Point and combined mutations in a minibinder against an Enterococcus DUF4130 protein

The target was a DUF4130 domain-containing protein from Enterococcus, possibly a single domain of it.

Target sequence: MVWMKETIDILEYDGTLAGFYTVIDLSFRRHQFPAVVLNPVTTENNLFPPEWIKTDEKKAAKIGRRLREVLTPNNYVFLHDGFNTSLENKETYLLHALHIALDTKDHLQNFIGKPEILALDTAIRALYGEAHQYKGFVRFEYVEDVLFATITPKHYCLPYICPHFAKRYPKEKVMIYDETHQLLACMENGGYRLLENITLPEDQFLQGNDIVGAQWRAFLEGVTIKERINPEAQRNHLPLRFRSQMTEFQ

Starting binder sequence: MTPAEKYLEELRRKLEQFKESGDPEDFRRFLQAFRTFYFSIDDDDISDDEKDEMFDLKDEVLRSR

Nothing was measured at the bench, and every structure and effect described here is a computed prediction.

Mutant 1. With I41F in the sequence, predicted affinity was lower than for the baseline, the best design so far and at this stage the starting binder. Binder position 41, in the loop after helix 2, hydrogen-bonded to target R66 through its backbone with either residue. The contacts therefore did not explain the loss, although a rigid aromatic ring may have suited the loop poorly. The mutation was dropped.

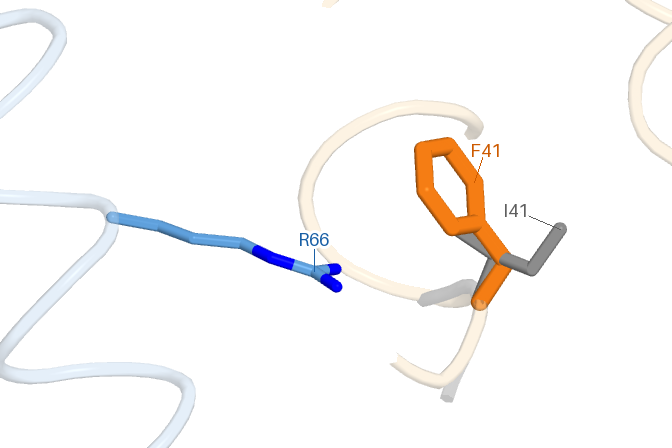
I41F beside target R66, with the old side chain in gray, the new one in orange and the target in blue. In every panel, a dashed line is a polar contact in that particular model; the text counts only contacts that most of the models share.

Mutant 2. The I41L variant was predicted to be an equivalent binder. Leucine preserved the backbone hydrogen bond to target R66, and as an isomer of isoleucine it changed the shape of the side chain without adding bulk. The baseline kept I41.

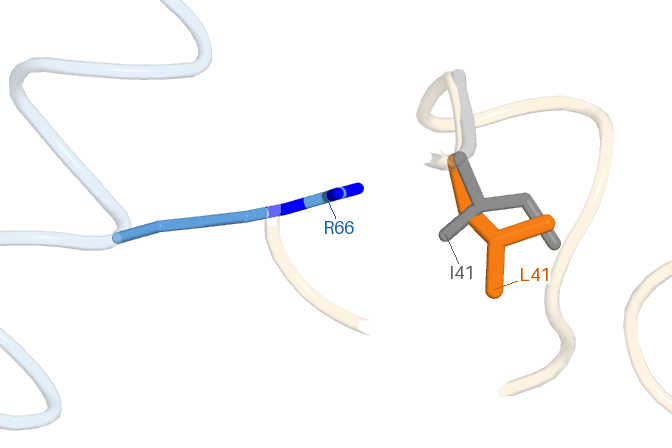
I41L with target R66.

Mutant 3. Relative to the baseline, K51E was expected to bind about the same. Binder K51, in helix 3, lay close to the like charge of target R66. Glutamate removed that pairing but formed no stable target contact of its own, which suggested that the repulsion had cost little. K51 was retained.

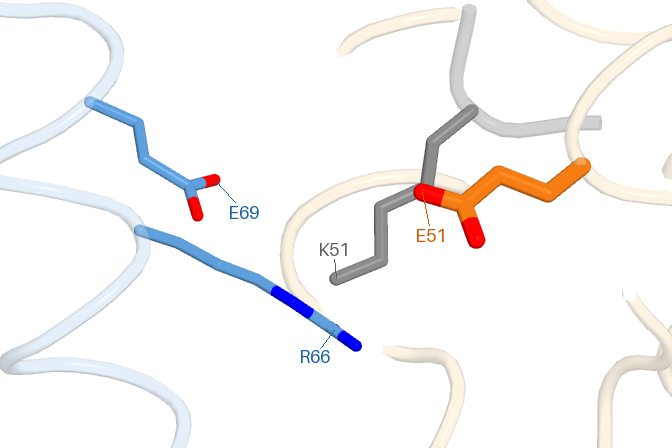
K51E with target R66 and E69.

Mutant 4. Together, Y38F, I41V and I46Y seemed to diminish affinity in the model. In binder helix 2, F38 still lay against target R66 and V70 but lacked the hydroxyl that had hydrogen-bonded to target E69. V41 kept its backbone bond, and Y46 brought a previously unengaged loop position against target R66. Binder F39 lost touch with target V70, while binder F34 gained it. No single mutation could be blamed, and none was kept.

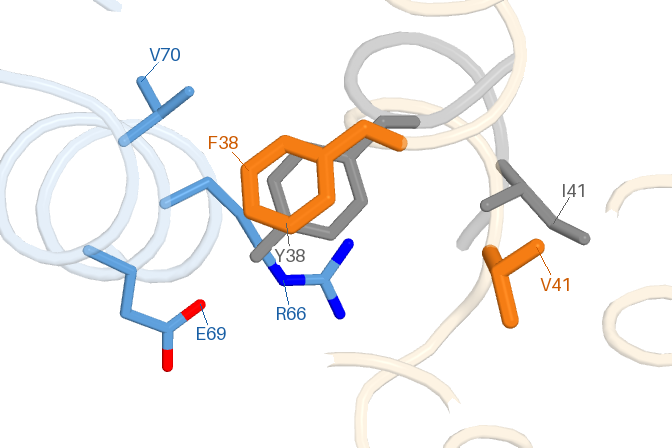
Y38F and I41V with target R66, E69 and V70.

Mutant 5. Once Y38D, D44E and F55Q were introduced, predicted affinity was far lower. The binder could no longer be placed reliably, so only the former contacts were informative. Binder Y38 and F55 (helix 3) had both covered target V70, and loop residue D44 had paired with target K58. Replacing the rings with polar groups plausibly stripped the cover from a hydrophobic spot, but the effects were not separable. The set was discarded.

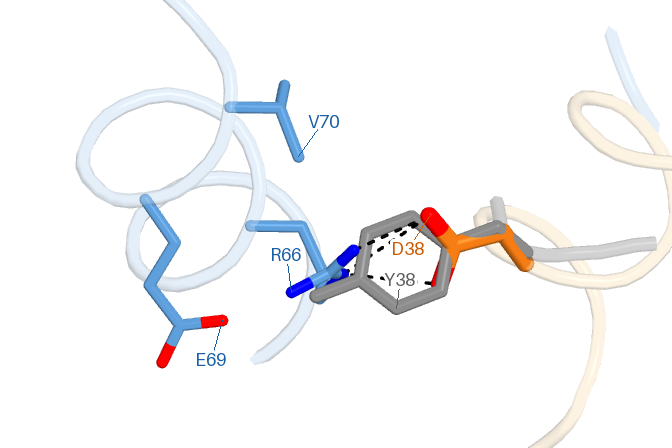
Y38D with target R66, E69 and V70.

Mutant 6. The variant carrying R35I, T36E and F39D was modelled as a severely impaired binder, with no dependable binding position. In baseline helix 2, R35 had touched target L102 and formed a salt bridge with target D103, while T36 had rested on target H31. Binder F39 had occupied a largely hydrophobic pocket lined by target F28, I63, R66, L67, V70 and L102. Burying a carboxylate there should be costly, though the other mutations may have contributed. The baseline stood.

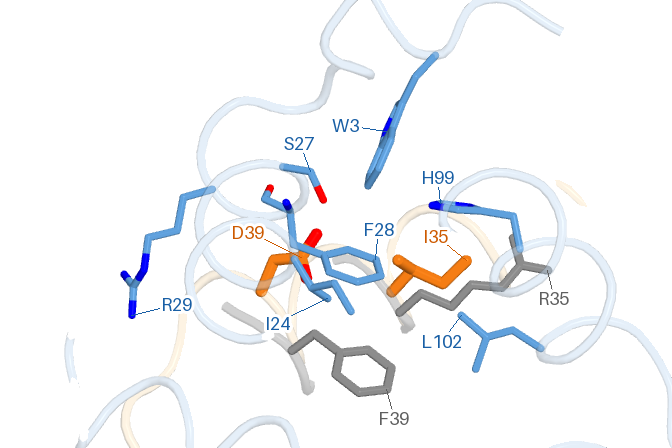
F39D and R35I, laid onto the earlier design's pose, with target residues including F28, R29, H99 and L102.

Mutant 7. Relative to the baseline, the combination of I41V, D44N and K51F was expected to bind far worse, and its placement on the target was uncertain. D44N removed the charge that had paired with target K58, K51F put a ring where lysine had approached target R66, and I41V shortened a loop side chain. The former contacts did not explain so large a loss. None of these mutations was adopted.

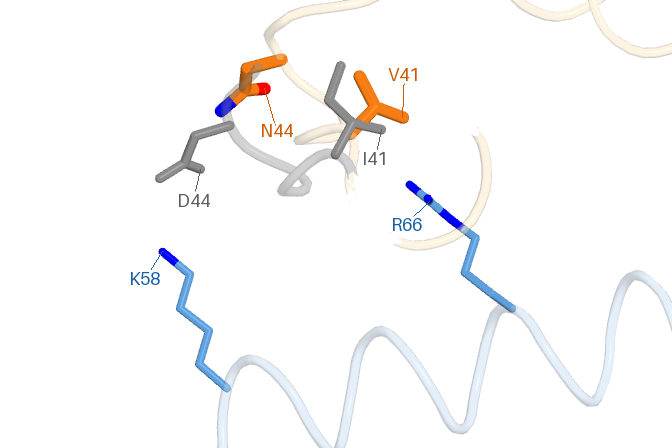
I41V and D44N with target K58 and R66.

Mutant 8. T36I, D44E and K58R together seemed to enhance predicted affinity. Binder I36 lay on target H31, as threonine had, but offered more nonpolar surface. Binder E44 maintained the salt bridge to target K58. In binder helix 3, R58 just grazed target V70, whereas the lysine had made no lasting contact. The gain could not be assigned to any one change, and all three entered the new baseline.

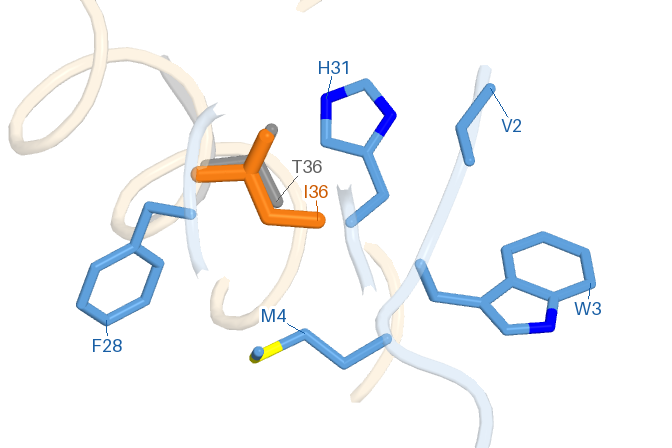
T36I with target V2, W3, M4, F28 and H31.

Mutant 9. With F39L in place, computed affinity was lower. Leucine stayed in the target pocket and kept the backbone hydrogen bond to target K62, but no longer reached target V70. Binder I36 and F55 also lost their hold on target H31 and V70, respectively, and binder R28 replaced R35 as the partner of target D103. The smaller side chain probably underfilled the pocket and let the helix shift. F39 was retained.

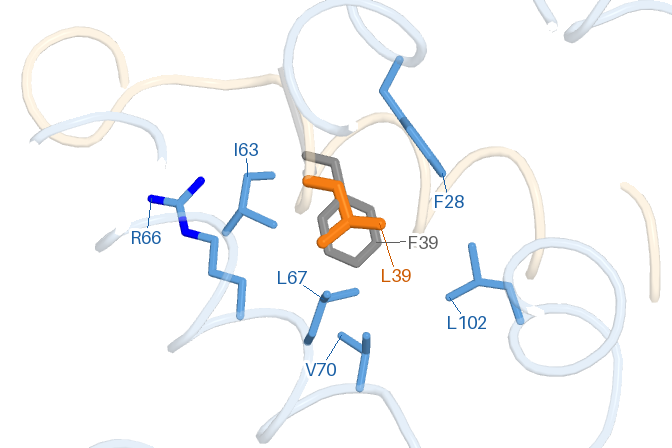
F39L with target F28, I63, R66, L67, V70 and L102.

Mutant 10. The E44A variant was predicted to bind as well as the baseline. Alanine gave up the salt bridge to target K58, and binder D42 lost its links to target K59 and K62. Meanwhile, binder L31 met target D103 and binder R58 hydrogen-bonded to the backbone of target L102. Either these gains compensated or the loop's salt bridges were worth little, as is common for exposed ion pairs. The baseline kept E44.

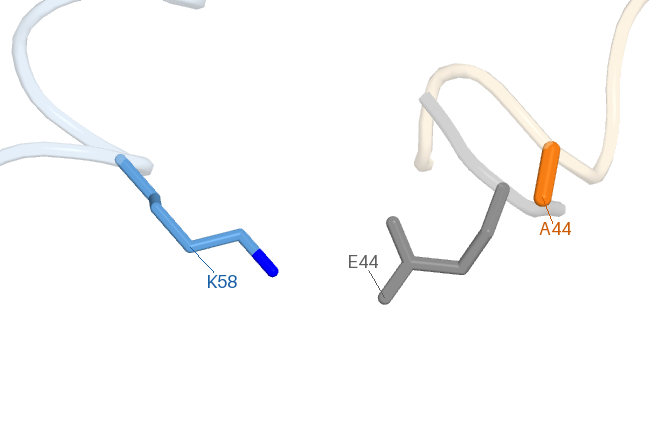
E44A with target K58.

Mutant 11. Against the baseline, Q32K was expected to bind about equally well. Neither glutamine nor lysine at this helix 2 position held a persistent contact with the target, so the added charge apparently had no partner to attract or repel. The mutation was not carried forward.

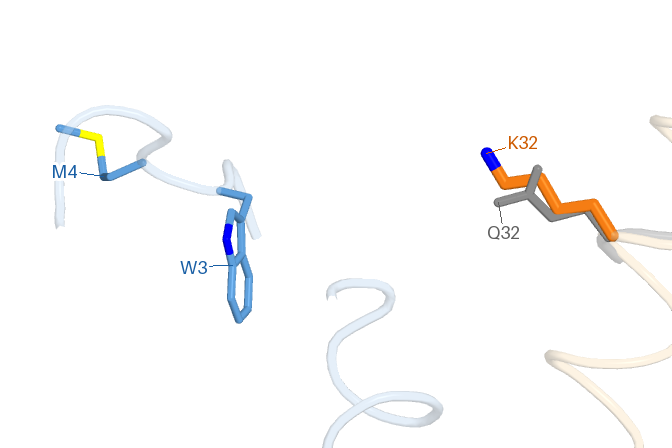
Q32K with target W3 and M4.

Mutant 12. L62F seemed to enhance affinity in the model. Leucine, near the end of binder helix 3, had not engaged the target, whereas phenylalanine lay against target T104 and K105. Binder L31, F34 and F55 also gained contacts with target D103, V70 and E69, respectively, while binder D42 lost salt bridges to target K59 and K62. The larger ring probably helped by extending the packed surface. This mutant became the baseline.

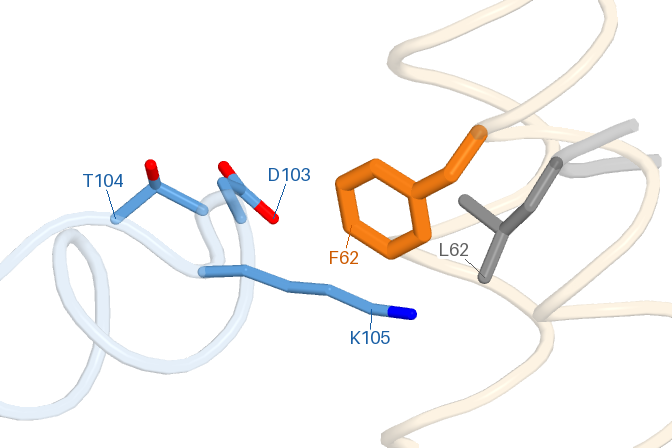
L62F with target D103, T104 and K105.

Mutant 13. When F39L was introduced into this baseline, predicted affinity was far lower. Leucine now missed target I63 as well as V70, and binder L31 and F34 lost their recently gained contacts. New ones, such as binder I36 against target F28, evidently did not compensate. The result again suggested that the pocket needed the size and flat face of phenylalanine, which was retained.

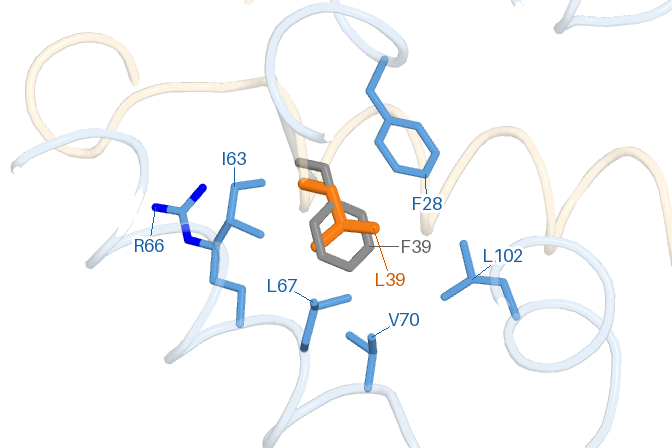
F39L with target F28, I63, R66, L67, V70 and L102.

Mutant 14. The I41Y variant was modelled as an impaired binder. Tyrosine kept the backbone bond to target R66 and added side-chain packing against it, but binder Y38 came away from target V70 and binder S40 stopped packing against target R29. As with I41F, an aromatic ring appeared to suit this loop poorly, here perhaps by displacing the end of helix 2. The baseline was unchanged.

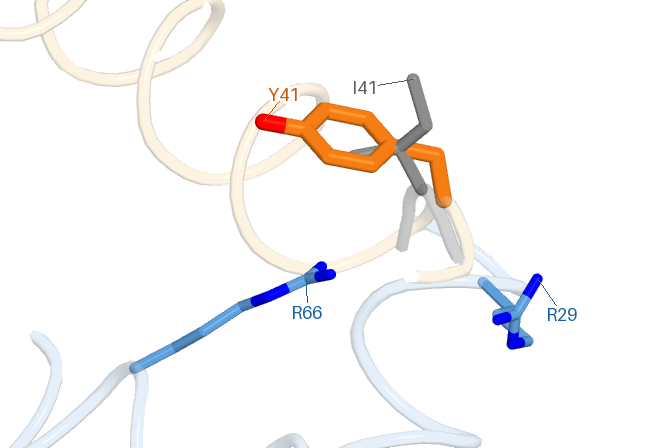
I41Y with target R29 and R66.

Mutant 15. Relative to the baseline, R35N was expected to bind better. Binder R35 had lain across target F28, H99 and L102, with a hydrogen bond to H99 and a salt bridge to target D103. Asparagine kept only the L102 packing and a hydrogen bond to D103, and binder F34 lost target V70. The reduced contacts did not explain the gain, but a short neutral amide may have been easier to immobilize and partly bury than a long charged chain. N35 joined the baseline.

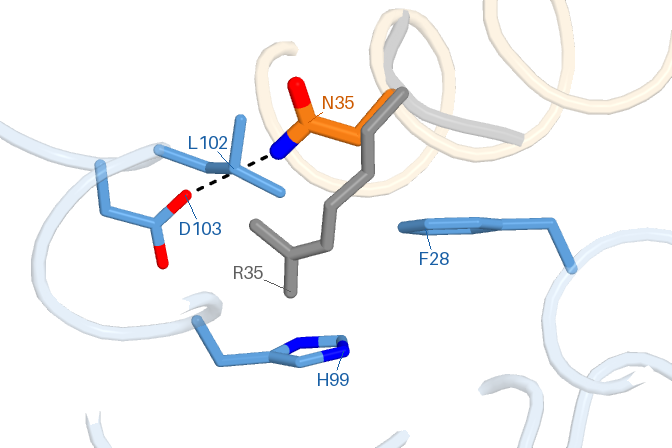
R35N with target F28, H99, L102 and D103.

Mutant 16. I41V seemed to leave predicted affinity intact. The backbone hydrogen bond to target R66 persisted, as it had with leucine. Binder position 41 thus tolerated each aliphatic residue tested alone, but neither aromatic one. The baseline kept isoleucine.

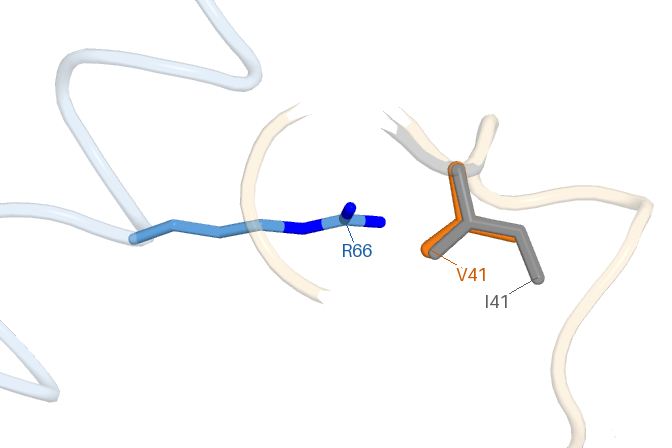
I41V with target R66.

Mutant 17. With N35F in the sequence, computed affinity was lower. The ring lay against target V70 and L102 but could not hydrogen-bond to target D103. Binder L31 also lost contact with target D103, and binder F55 with target E69. Since both arginine and asparagine had offered D103 a donor, the position probably needed that polar link more than extra hydrophobic surface. N35 was retained.

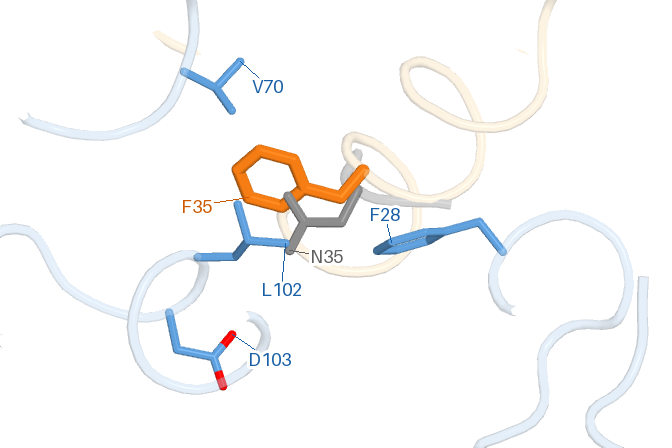
N35F with target F28, V70, L102 and D103.

Mutant 18. The Y38F variant was predicted to be an equivalent binder. The ring still covered target R66 and V70, and the backbone bond to R66 remained. The hydroxyl bond to target E69 disappeared, but binder K51 formed a salt bridge with that residue. Binder S40 and D42 lost their polar links to target R29, and D42 paired with target K59. The hydroxyl therefore appeared dispensable, although Y38 was kept. Because Y38F and I41V were each neutral alone, the loss in mutant 4 may have come from I46Y, the combination or the earlier background.

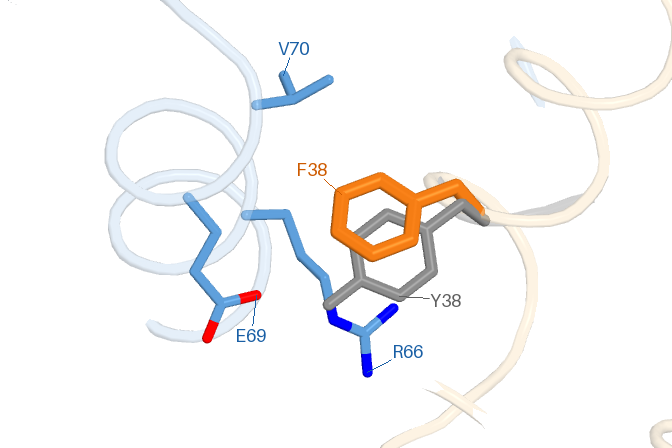
Y38F with target R66, E69 and V70.

The best design overall was mutant 15, which carried R35N, T36I, D44E, K58R and L62F. It was predicted to bind far better than the starting binder, and its interface was modelled with confidence.

Final binder sequence: MTPAEKYLEELRRKLEQFKESGDPEDFRRFLQAFNIFYFSIDDEDISDDEKDEMFDLRDEVFRSR

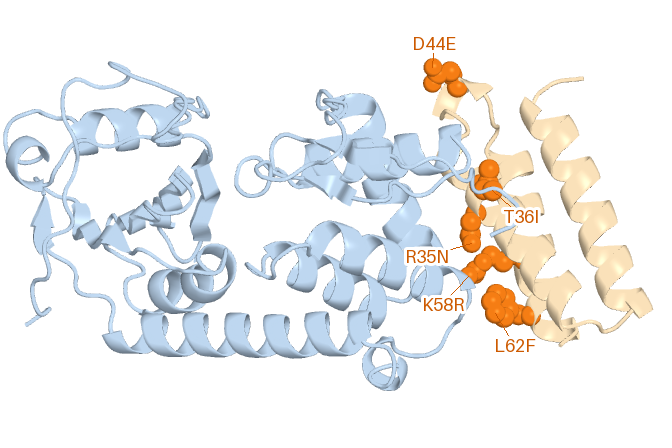
The final complex, with the target in pale blue, the binder in pale orange and the side chains that differ from the start as orange spheres.

The predictions favored a binder anchored by F39 in the pocket formed by target F28, I63, R66, L67, V70 and L102. Beside it, they favored an aromatic ring at binder position 38, either tyrosine or phenylalanine, over target R66 and V70, with binder F55 also covering V70. At binder position 35, a short polar side chain able to hydrogen-bond to target D103 fared best, and at position 62 phenylalanine improved on leucine by reaching target K105. Binder I36, on target W3 and H31, and binder R58, bonded to the backbone of target L102, belonged to the favored design but were never tested alone.

In the binder loop, the predictions favored an aliphatic residue at position 41, whose backbone bonded to target R66. The acidic binder residues D42, D43 and E44 met target R29, R65 with R66, and K58, respectively, although the charge at 44 was dispensable. Single charge changes at binder positions 32 and 51 brought no benefit. The changes to avoid, by these predictions, were leucine at 39, aromatic residues at 35 or 41, and probably aspartate at 38 or 39, which appeared only in combined mutants.